# Fitting a nanobody to a recombinase-like domain

The surface this nanobody covers is mostly a polar helix and the loop that follows it, where a proline and a histidine offer rings to lean against. The target is a recombinase-like domain-containing protein from Zooshikella, possibly just one domain of it.

Target sequence: MKDLKVEVKKRSAKSDQHAAEVDEQRRHAIQRLLKKHHNIKQVCQKLNEQAVTSPDGQPWHYEMLVAECQRLKIALH

Starting nanobody: QVQLVESGGGSVQAGGSLRLSCAASGSLSSFDYVAWFRQAPGKGREGVAVISKGKGYADAVKGRFTISQDNAKNTLYLQMNSLKPEDTAMYYCAAYNDFGSDSDSDSNGYNVYWGQGTQVTVSS

Predicted starting complex, target first:
């Protein structure tokens, strides 16, 4: 389980706006894939295949996707 | 285990082109994914292009960048055309495997091999 920790590098108002835009793009990509695929492993594969940026800049994996869905308020069924 | 070494970075004017290379110490064909990532100053690292069964690109680079692989030379390439100042970043080569096909939920498939990076600077 990853520690929940606020890690904020130097951020400007422009950087905050950029972060929100990235979150919205990621949210849409994940939601679209969840509609088409029945499991988290397939969604991770598609996110990696499509070069979708992960929250820490690493390739996507199961635990990371679950945590990101929780953070972005995306329902997992 | 593989070591990845990027090269081909440099300074170029907007509209220019660069070709990045990533030399691997072992077989790249054994990985599910070989990819380029980038990180601009003050921003998070982001995916740029990936080879798996097919090729994938970040929206910001589609139509301008082309990823390719030479398995005989164990080398990954990124052809970058029509460069923009927004493309300024440290570019990293990465190789990693898919965890889903192994039916293993632990971290065995999460090791990501990274290169040291090569700097690309695009001036207006």
């Amino acid at each position: 389980m990853k520690d929940l920790k606020v890690e904020v590098k130097k951020r400007s108002a422009k950087s905050d706006q950029h972060a929100a835009e990235v979150d919205e793009q990621r949210r849409h990509a994940i939601q679209r894939l969840l509609k088409k695929h029945h499991n988290i492993k397939q969604v991770c594969q598609k996110l990696n295949e499509q070069a979708v940026t992960s929250p820490d800049g690493q390739p996507w994996h199961y635990e990371m996707l679950v945590a990101e869905c929780q953070r972005l308020k995306i329902a997992l069924h | 285990q593989v070591q990845l070494v990027e090269s081909g970075g440099g300074s170029v004017q907007a509209g220019g082109s660069l070709r990045l290379s990533c030399a691997a110490s072992g077989s790249l064909s054994s990985f599910d994914y070989v990819a380029w990532f980038r990180q601009a100053p003050g921003k998070g690292r982001e995916g740029v292009a990936v080879i798996s069964k097919g090729k994938g690109y970040a929206d910001a680079v589609k139509g301008r960048f082309t990823i390719s692989q030479d398995n005989a030379k164990n080398t990954l390439y990124l052809q970058m055309n029509s460069l923009k100042p927004e493309d300024t970043a440290m570019y990293y080569c990465a190789a990693y495997n898919d965890f889903g096909s192994d039916s293993d939920s632990d971290s065995n498939g999460y090791n990501v091999y990274w290169g040291q990076g090569t700097q690309v600077t695009v001036s207006s």

Numbering is sequential along each chain, not by an antibody scheme. At the start, the nanobody's CDR1 and CDR2 meet the target around N48 and E49, its framework lies along the loop, and CDR3 spans both helix and loop.

All structures and effects on binding here are computed predictions, not measurements. Each candidate adds several substitutions to the running best, so individual roles can only be inferred.

## Candidate 1

Y33R, G56L, F99W and Y110F bring a large predicted loss. In the starting design, binder Y33 rests on target N48, F99 nestles among target K41, C44, H61 and Y62, and Y110 leans on target H61. Altering all three may disturb too much, and the model no longer places the nanobody reliably.

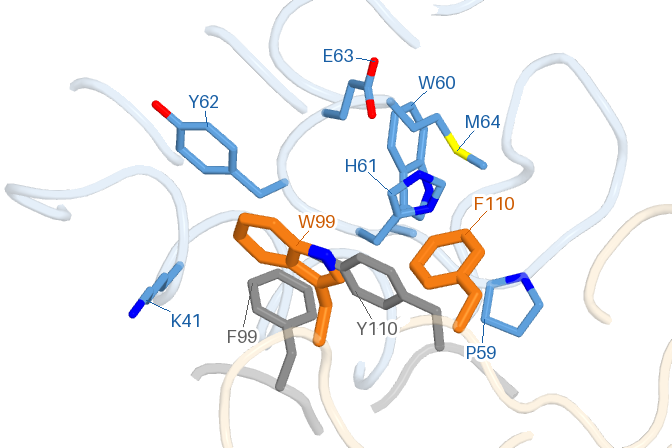
F99W and Y110F overlaid on the earlier pose near target K41, H61 and Y62, with old side chains gray, new ones orange and target residues blue. In every panel, a dashed line is a polar contact in that particular model; the text counts only contacts that most of the models share.

## Candidate 2

S52V, D98H and S101N are predicted to destabilize the complex severely. Binder D98 hydrogen-bonds to target Q45, while the two serines make little or no contact. A histidine ring may not reproduce that bond, though the new pose is too uncertain to tell.

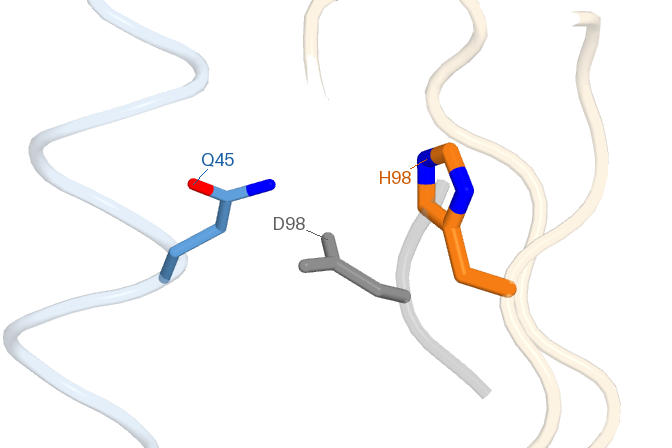
D98H overlaid on the earlier pose beside target Q45.

## Candidate 3

Y96W, D98E, G100Y and S107T give a predicted gain and become the running best. Binder W96 keeps the tyrosine's contact with target P59 and also reaches target N48, plausibly because its broader ring can bridge loop and helix.

Binder E98 still touches target Q45 but loses the hydrogen bond. Y100 only grazes target K41, as the glycine did, and T107 has no lasting contact. The unchanged F99 now just brushes target K41.

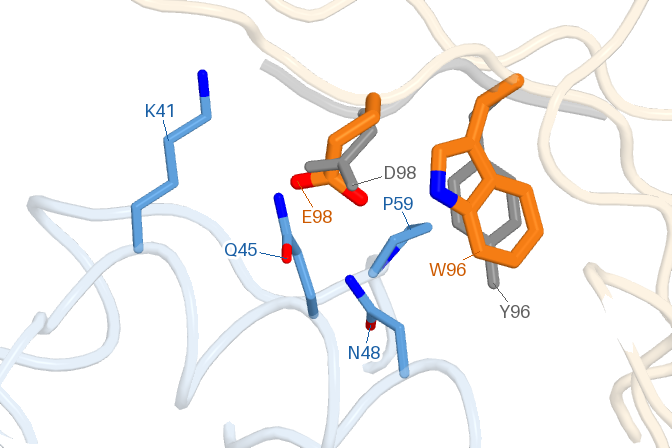
Y96W and D98E with target Q45, N48 and P59.

## Candidate 4

With S52Y, E98H, F99Y and Y110F, the predicted loss is large. Binder E98 lies against target Q45 and Y110 against target H61, while S52 only skims target E49. A bulky ring at 52 could crowd the helix, but no dependable pose emerges to confirm it.

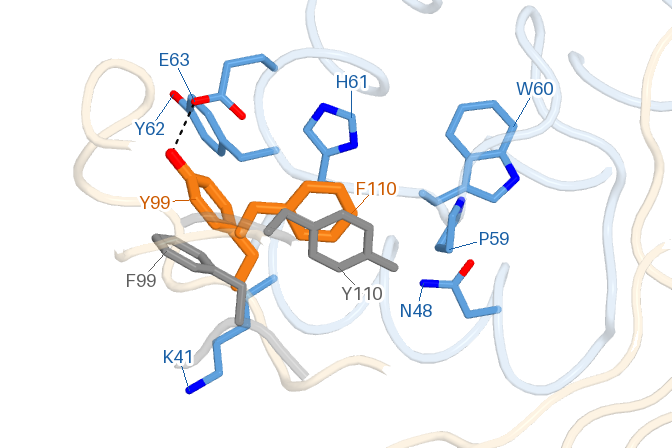
F99Y and Y110F near target K41, P59 and H61.

## Candidate 5

S52D, F99E and Y110L are predicted to destabilize the complex sharply, leaving its arrangement unclear. Aspartate at binder position 52 would put a negative charge near target E49, and leucine at 110 removes the flat ring that meets target H61. Either could contribute.

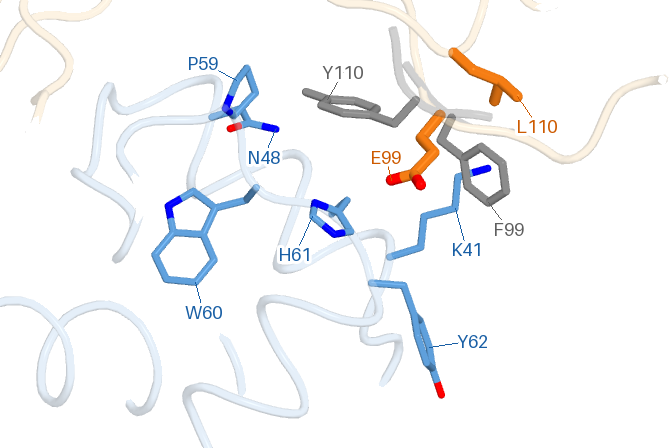
F99E and Y110L overlaid on the earlier pose near target K41, W60 and H61.

## Candidate 6

A large predicted loss follows S52L, F99L and S101R. All three binder positions touch the target only lightly, 52 at E49 and the others at K41. Arginine might be repelled by that lysine, but such faint contacts do little to explain why the pose becomes unreliable.

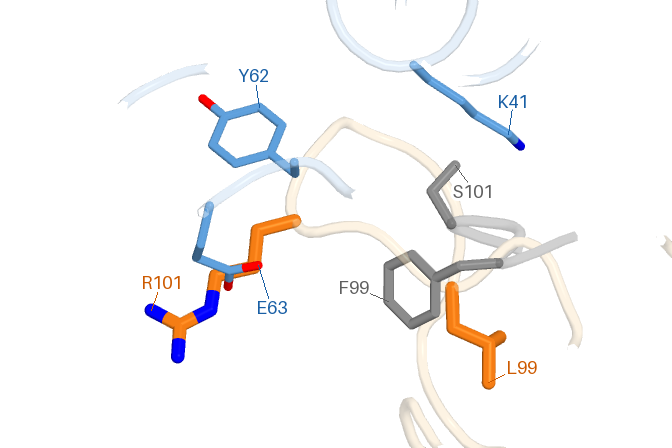
F99L and S101R near target K41, Y62 and E63.

## Candidate 7

Y33Q, G56H and W96D are predicted to destabilize the complex greatly, and no clear binding mode remains. Binder Y33 and W96 both press on target N48, with W96 also covering target P59. Smaller polar side chains probably cannot replace those broad surfaces, and aspartate is a poor partner for a proline ring.

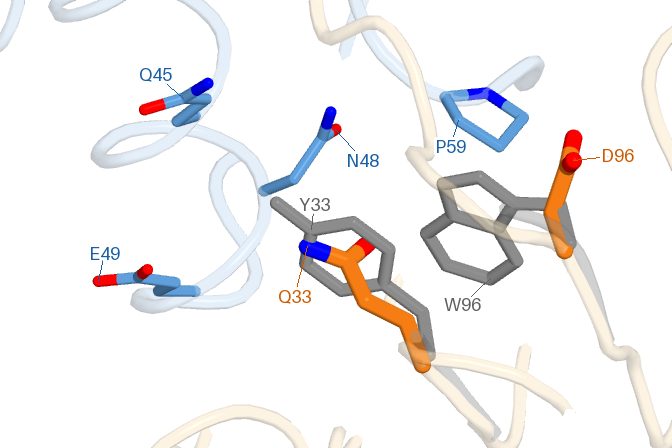
W96D and Y33Q overlaid on the earlier pose near target N48, E49 and P59.

## Candidate 8

G56R, W96Y and E98M produce a large predicted loss. The starting design accommodates tyrosine at binder position 96, so the reversion alone is an unlikely explanation. Methionine removes a polar group beside target Q45, and arginine adds bulk where a glycine skirts target E49 and A51. The uncertain pose cannot separate these effects.

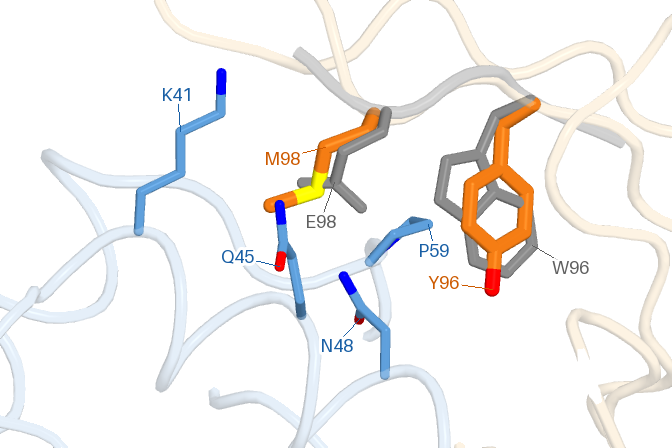
E98M and W96Y overlaid on the earlier pose near target Q45, N48 and P59.

## Candidate 9

Y33W, F99W, Y100F and S101L give a predicted loss. Binder W33 spreads from target N48 onto Q45 and E49, and W99 still only brushes target K41. F100 and L101 lose their predecessors' faint contact with that lysine. The wider footprint at 33 is not enough to make this a better design, and the contacts give no clear reason.

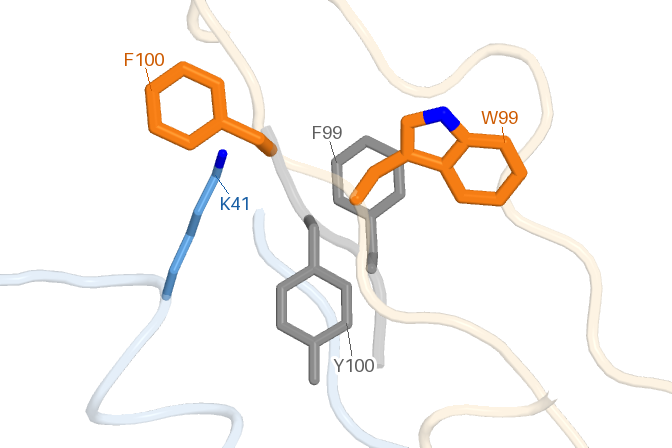
F99W and Y100F beside target K41.

## Candidate 10

Y33N, Y110L and V112N are predicted to destabilize the complex badly. They remove the binder's rings at target N48 and H61 and turn the valine against target P59 polar. Lost nonpolar contact may be why the model cannot settle on a pose.

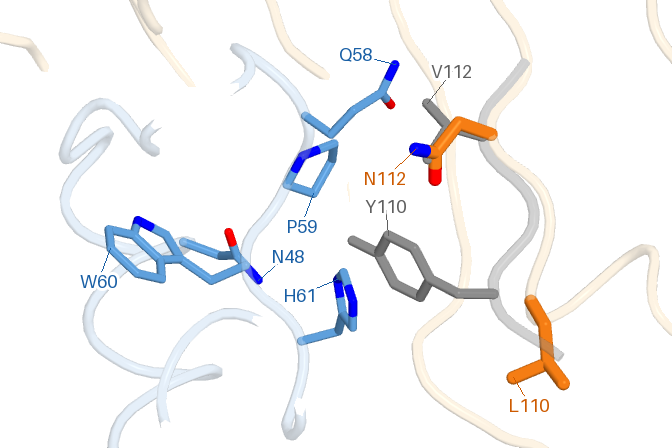
Y110L and V112N overlaid on the earlier pose near target Q58, P59 and H61.

## Candidate 11

For Y33I, V50L and F99M, the result is a large predicted loss with no trustworthy pose. The changes keep hydrophobic character but alter shape. Branched isoleucine may not lie against target N48 as a ring does, and leucine may overfill the space where binder V50 meets target E49.

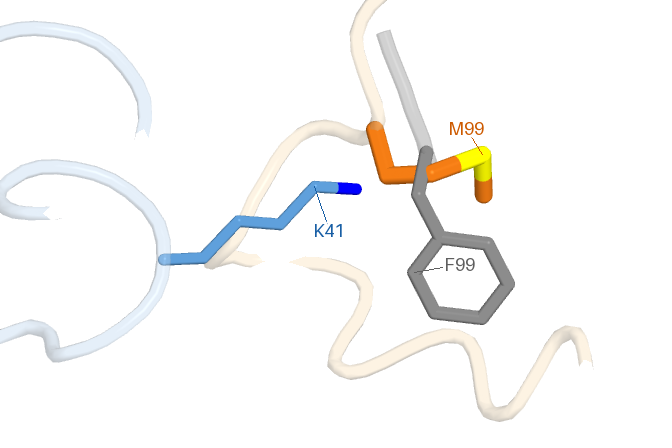
F99M overlaid on the earlier pose beside target K41.

## Candidate 12

A58Y, Y100H, S101D and Y110R are predicted to destabilize the complex considerably. Binder A58 sits at the edge of target Q50 and A51, where tyrosine may not fit, and flexible, charged arginine replaces the ring against target H61. With the placement in doubt, both explanations are tentative.

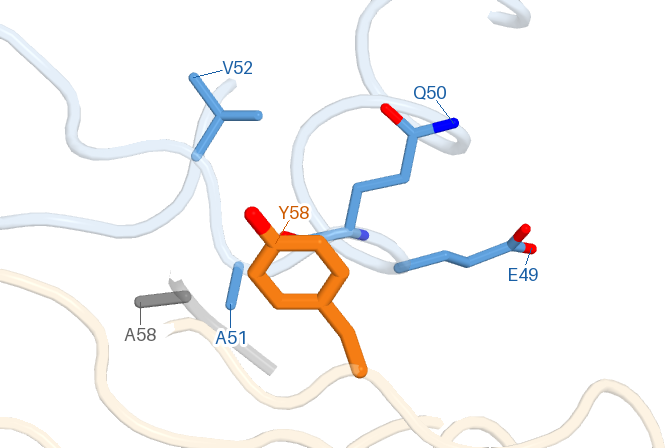
A58Y overlaid on the earlier pose near target E49, Q50 and A51.

## Candidate 13

Y33S, Y57L, W96G and Y100M lead to a large predicted loss and an unresolved pose. The binder gives up four aromatic rings. Those at 57 and 100 hardly touch the target, so the likelier cost lies at 33 and 96, where serine and glycine leave little to cover target N48 and P59.

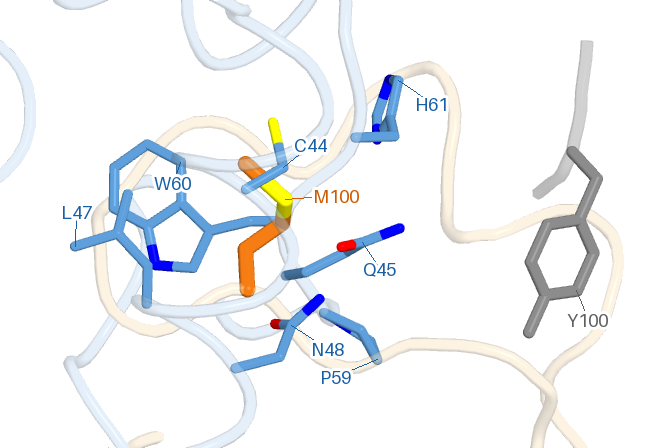
Y100M overlaid on the earlier pose near target C44, Q45 and W60.

## Candidate 14

Y33F, Y57T and E98S deliver a large predicted gain and become the running best. Binder F33 lies across target N48 and E49, suggesting that the ring is useful without its hydroxyl. S98 restores a hydrogen bond to target Q45, which a short polar side chain may be better placed to make. T57 gives up a faint contact with target Q50 and A51.

Unchanged residues engage too. Binder K55 forms a salt bridge with target E49, though it also approaches the like-charged target K46. In this design binder Y100 rests on target K41 and H61 and hydrogen-bonds to the backbone of target Y62, while F99 covers target P59, W60 and H61. No single substitution can be credited.

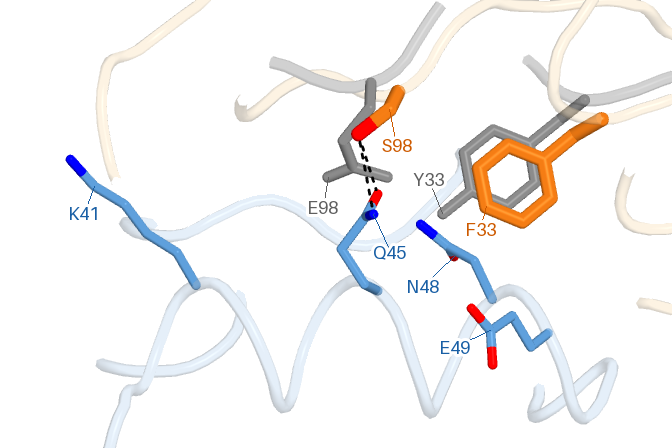
Y33F and E98S with target Q45, N48 and E49.

## Candidate 15

F33L, W96M, S98Y and Y110N are predicted to destabilize the complex heavily, and the pose becomes doubtful. Binder Y110 both touches target H61 and hydrogen-bonds to target E63, a reach asparagine probably lacks. The rings against target N48 also go, and tyrosine may be too large to keep the serine's bond to target Q45.

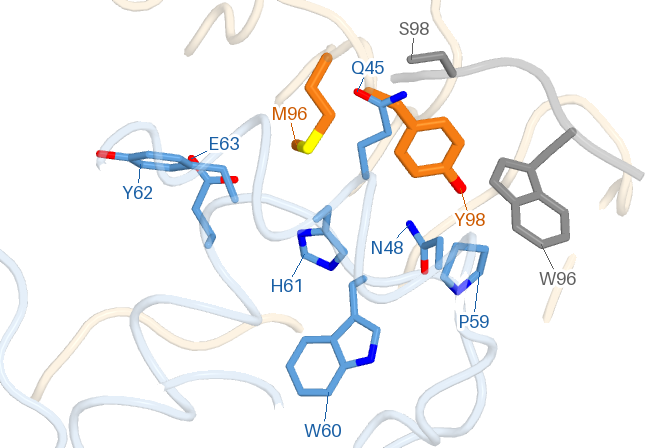
S98Y and W96M near target Q45, N48 and P59.

## Candidate 16

F33L, S52R, A58P and D106E bring a large predicted loss. Binder D106 forms a salt bridge with target K41, and glutamate keeps the charge but changes the reach. Leucine removes the ring over target N48 and E49, while proline constrains the backbone beside target Q50. No convincing pose shows which matters most.

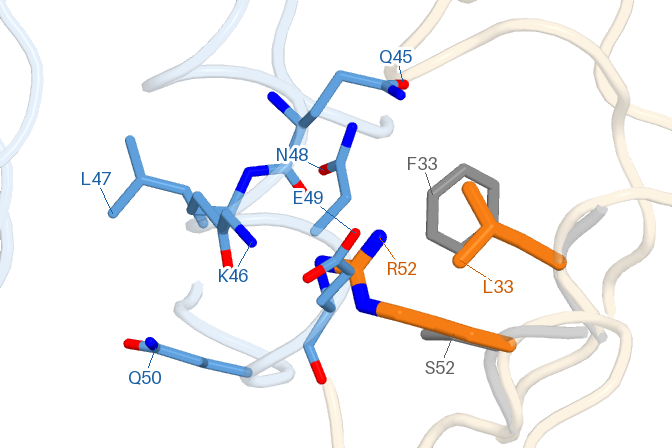
F33L and S52R overlaid on the earlier pose near target K46, N48 and E49.

## Candidate 17

F33A, Y100M and D104Y are predicted to destabilize the complex markedly, leaving no secure placement. Alanine offers little surface to target N48 and E49, and methionine lacks the hydroxyl to bond with the backbone of target Y62. Tyrosine may also disrupt binder D104's hydrogen bond to target N39.

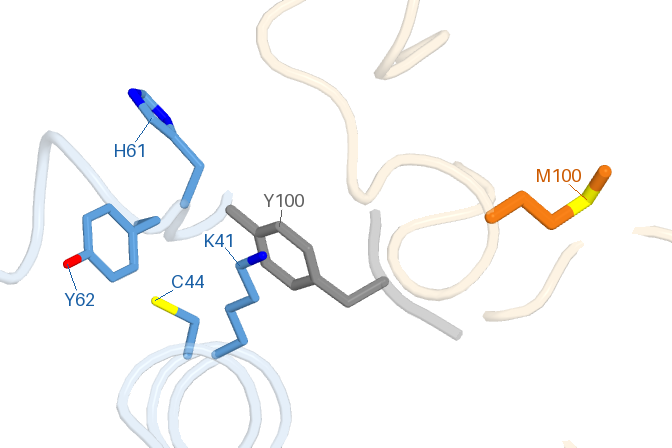
Y100M overlaid on the earlier pose near target K41, H61 and Y62.

## What this target wants

The best design overall is candidate 14, with a confidently modelled interface and a large predicted gain over the start. It carries Y33F, Y57T, Y96W, D98S, G100Y and S107T.

Final nanobody: QVQLVESGGGSVQAGGSLRLSCAASGSLSSFDFVAWFRQAPGKGREGVAVISKGKGTADAVKGRFTISQDNAKNTLYLQMNSLKPEDTAMYYCAAWNSFYSDSDSDTNGYNVYWGQGTQVTVSS

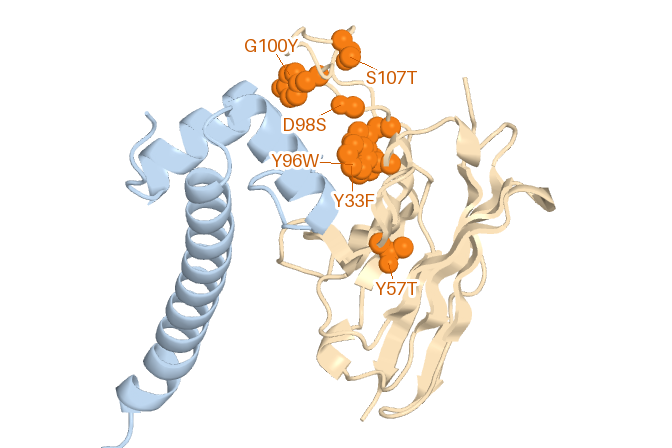
The whole final complex, with the target pale blue, the binder pale orange and side chains that differ from the start as orange spheres.

The predictions favor aromatic rings at the center of the interface: binder F33 over target N48 and E49, W96 between target N48 and P59, and F99, Y100 and Y110 around target H61. Tyrosine suits 100 and 110, where it also hydrogen-bonds to the target's Y62 backbone and E63.

Around the rings, they favor short polar side chains, with binder S98 at target Q45 and D104 at target N39. Opposite charges pair binder K55 with target E49 and binder D106 with target K41. Compact V50, A58 and V112 fill out the binder's surface, while its framework residues R45, G47 and W114 hydrogen-bond to the target loop.

The predictions argue against non-aromatic replacements for those rings, a ring at binder position 98, and larger side chains at 52 or 56. Each appears only in losing candidates, but always alongside other substitutions, so these cautions describe patterns and do not isolate causes.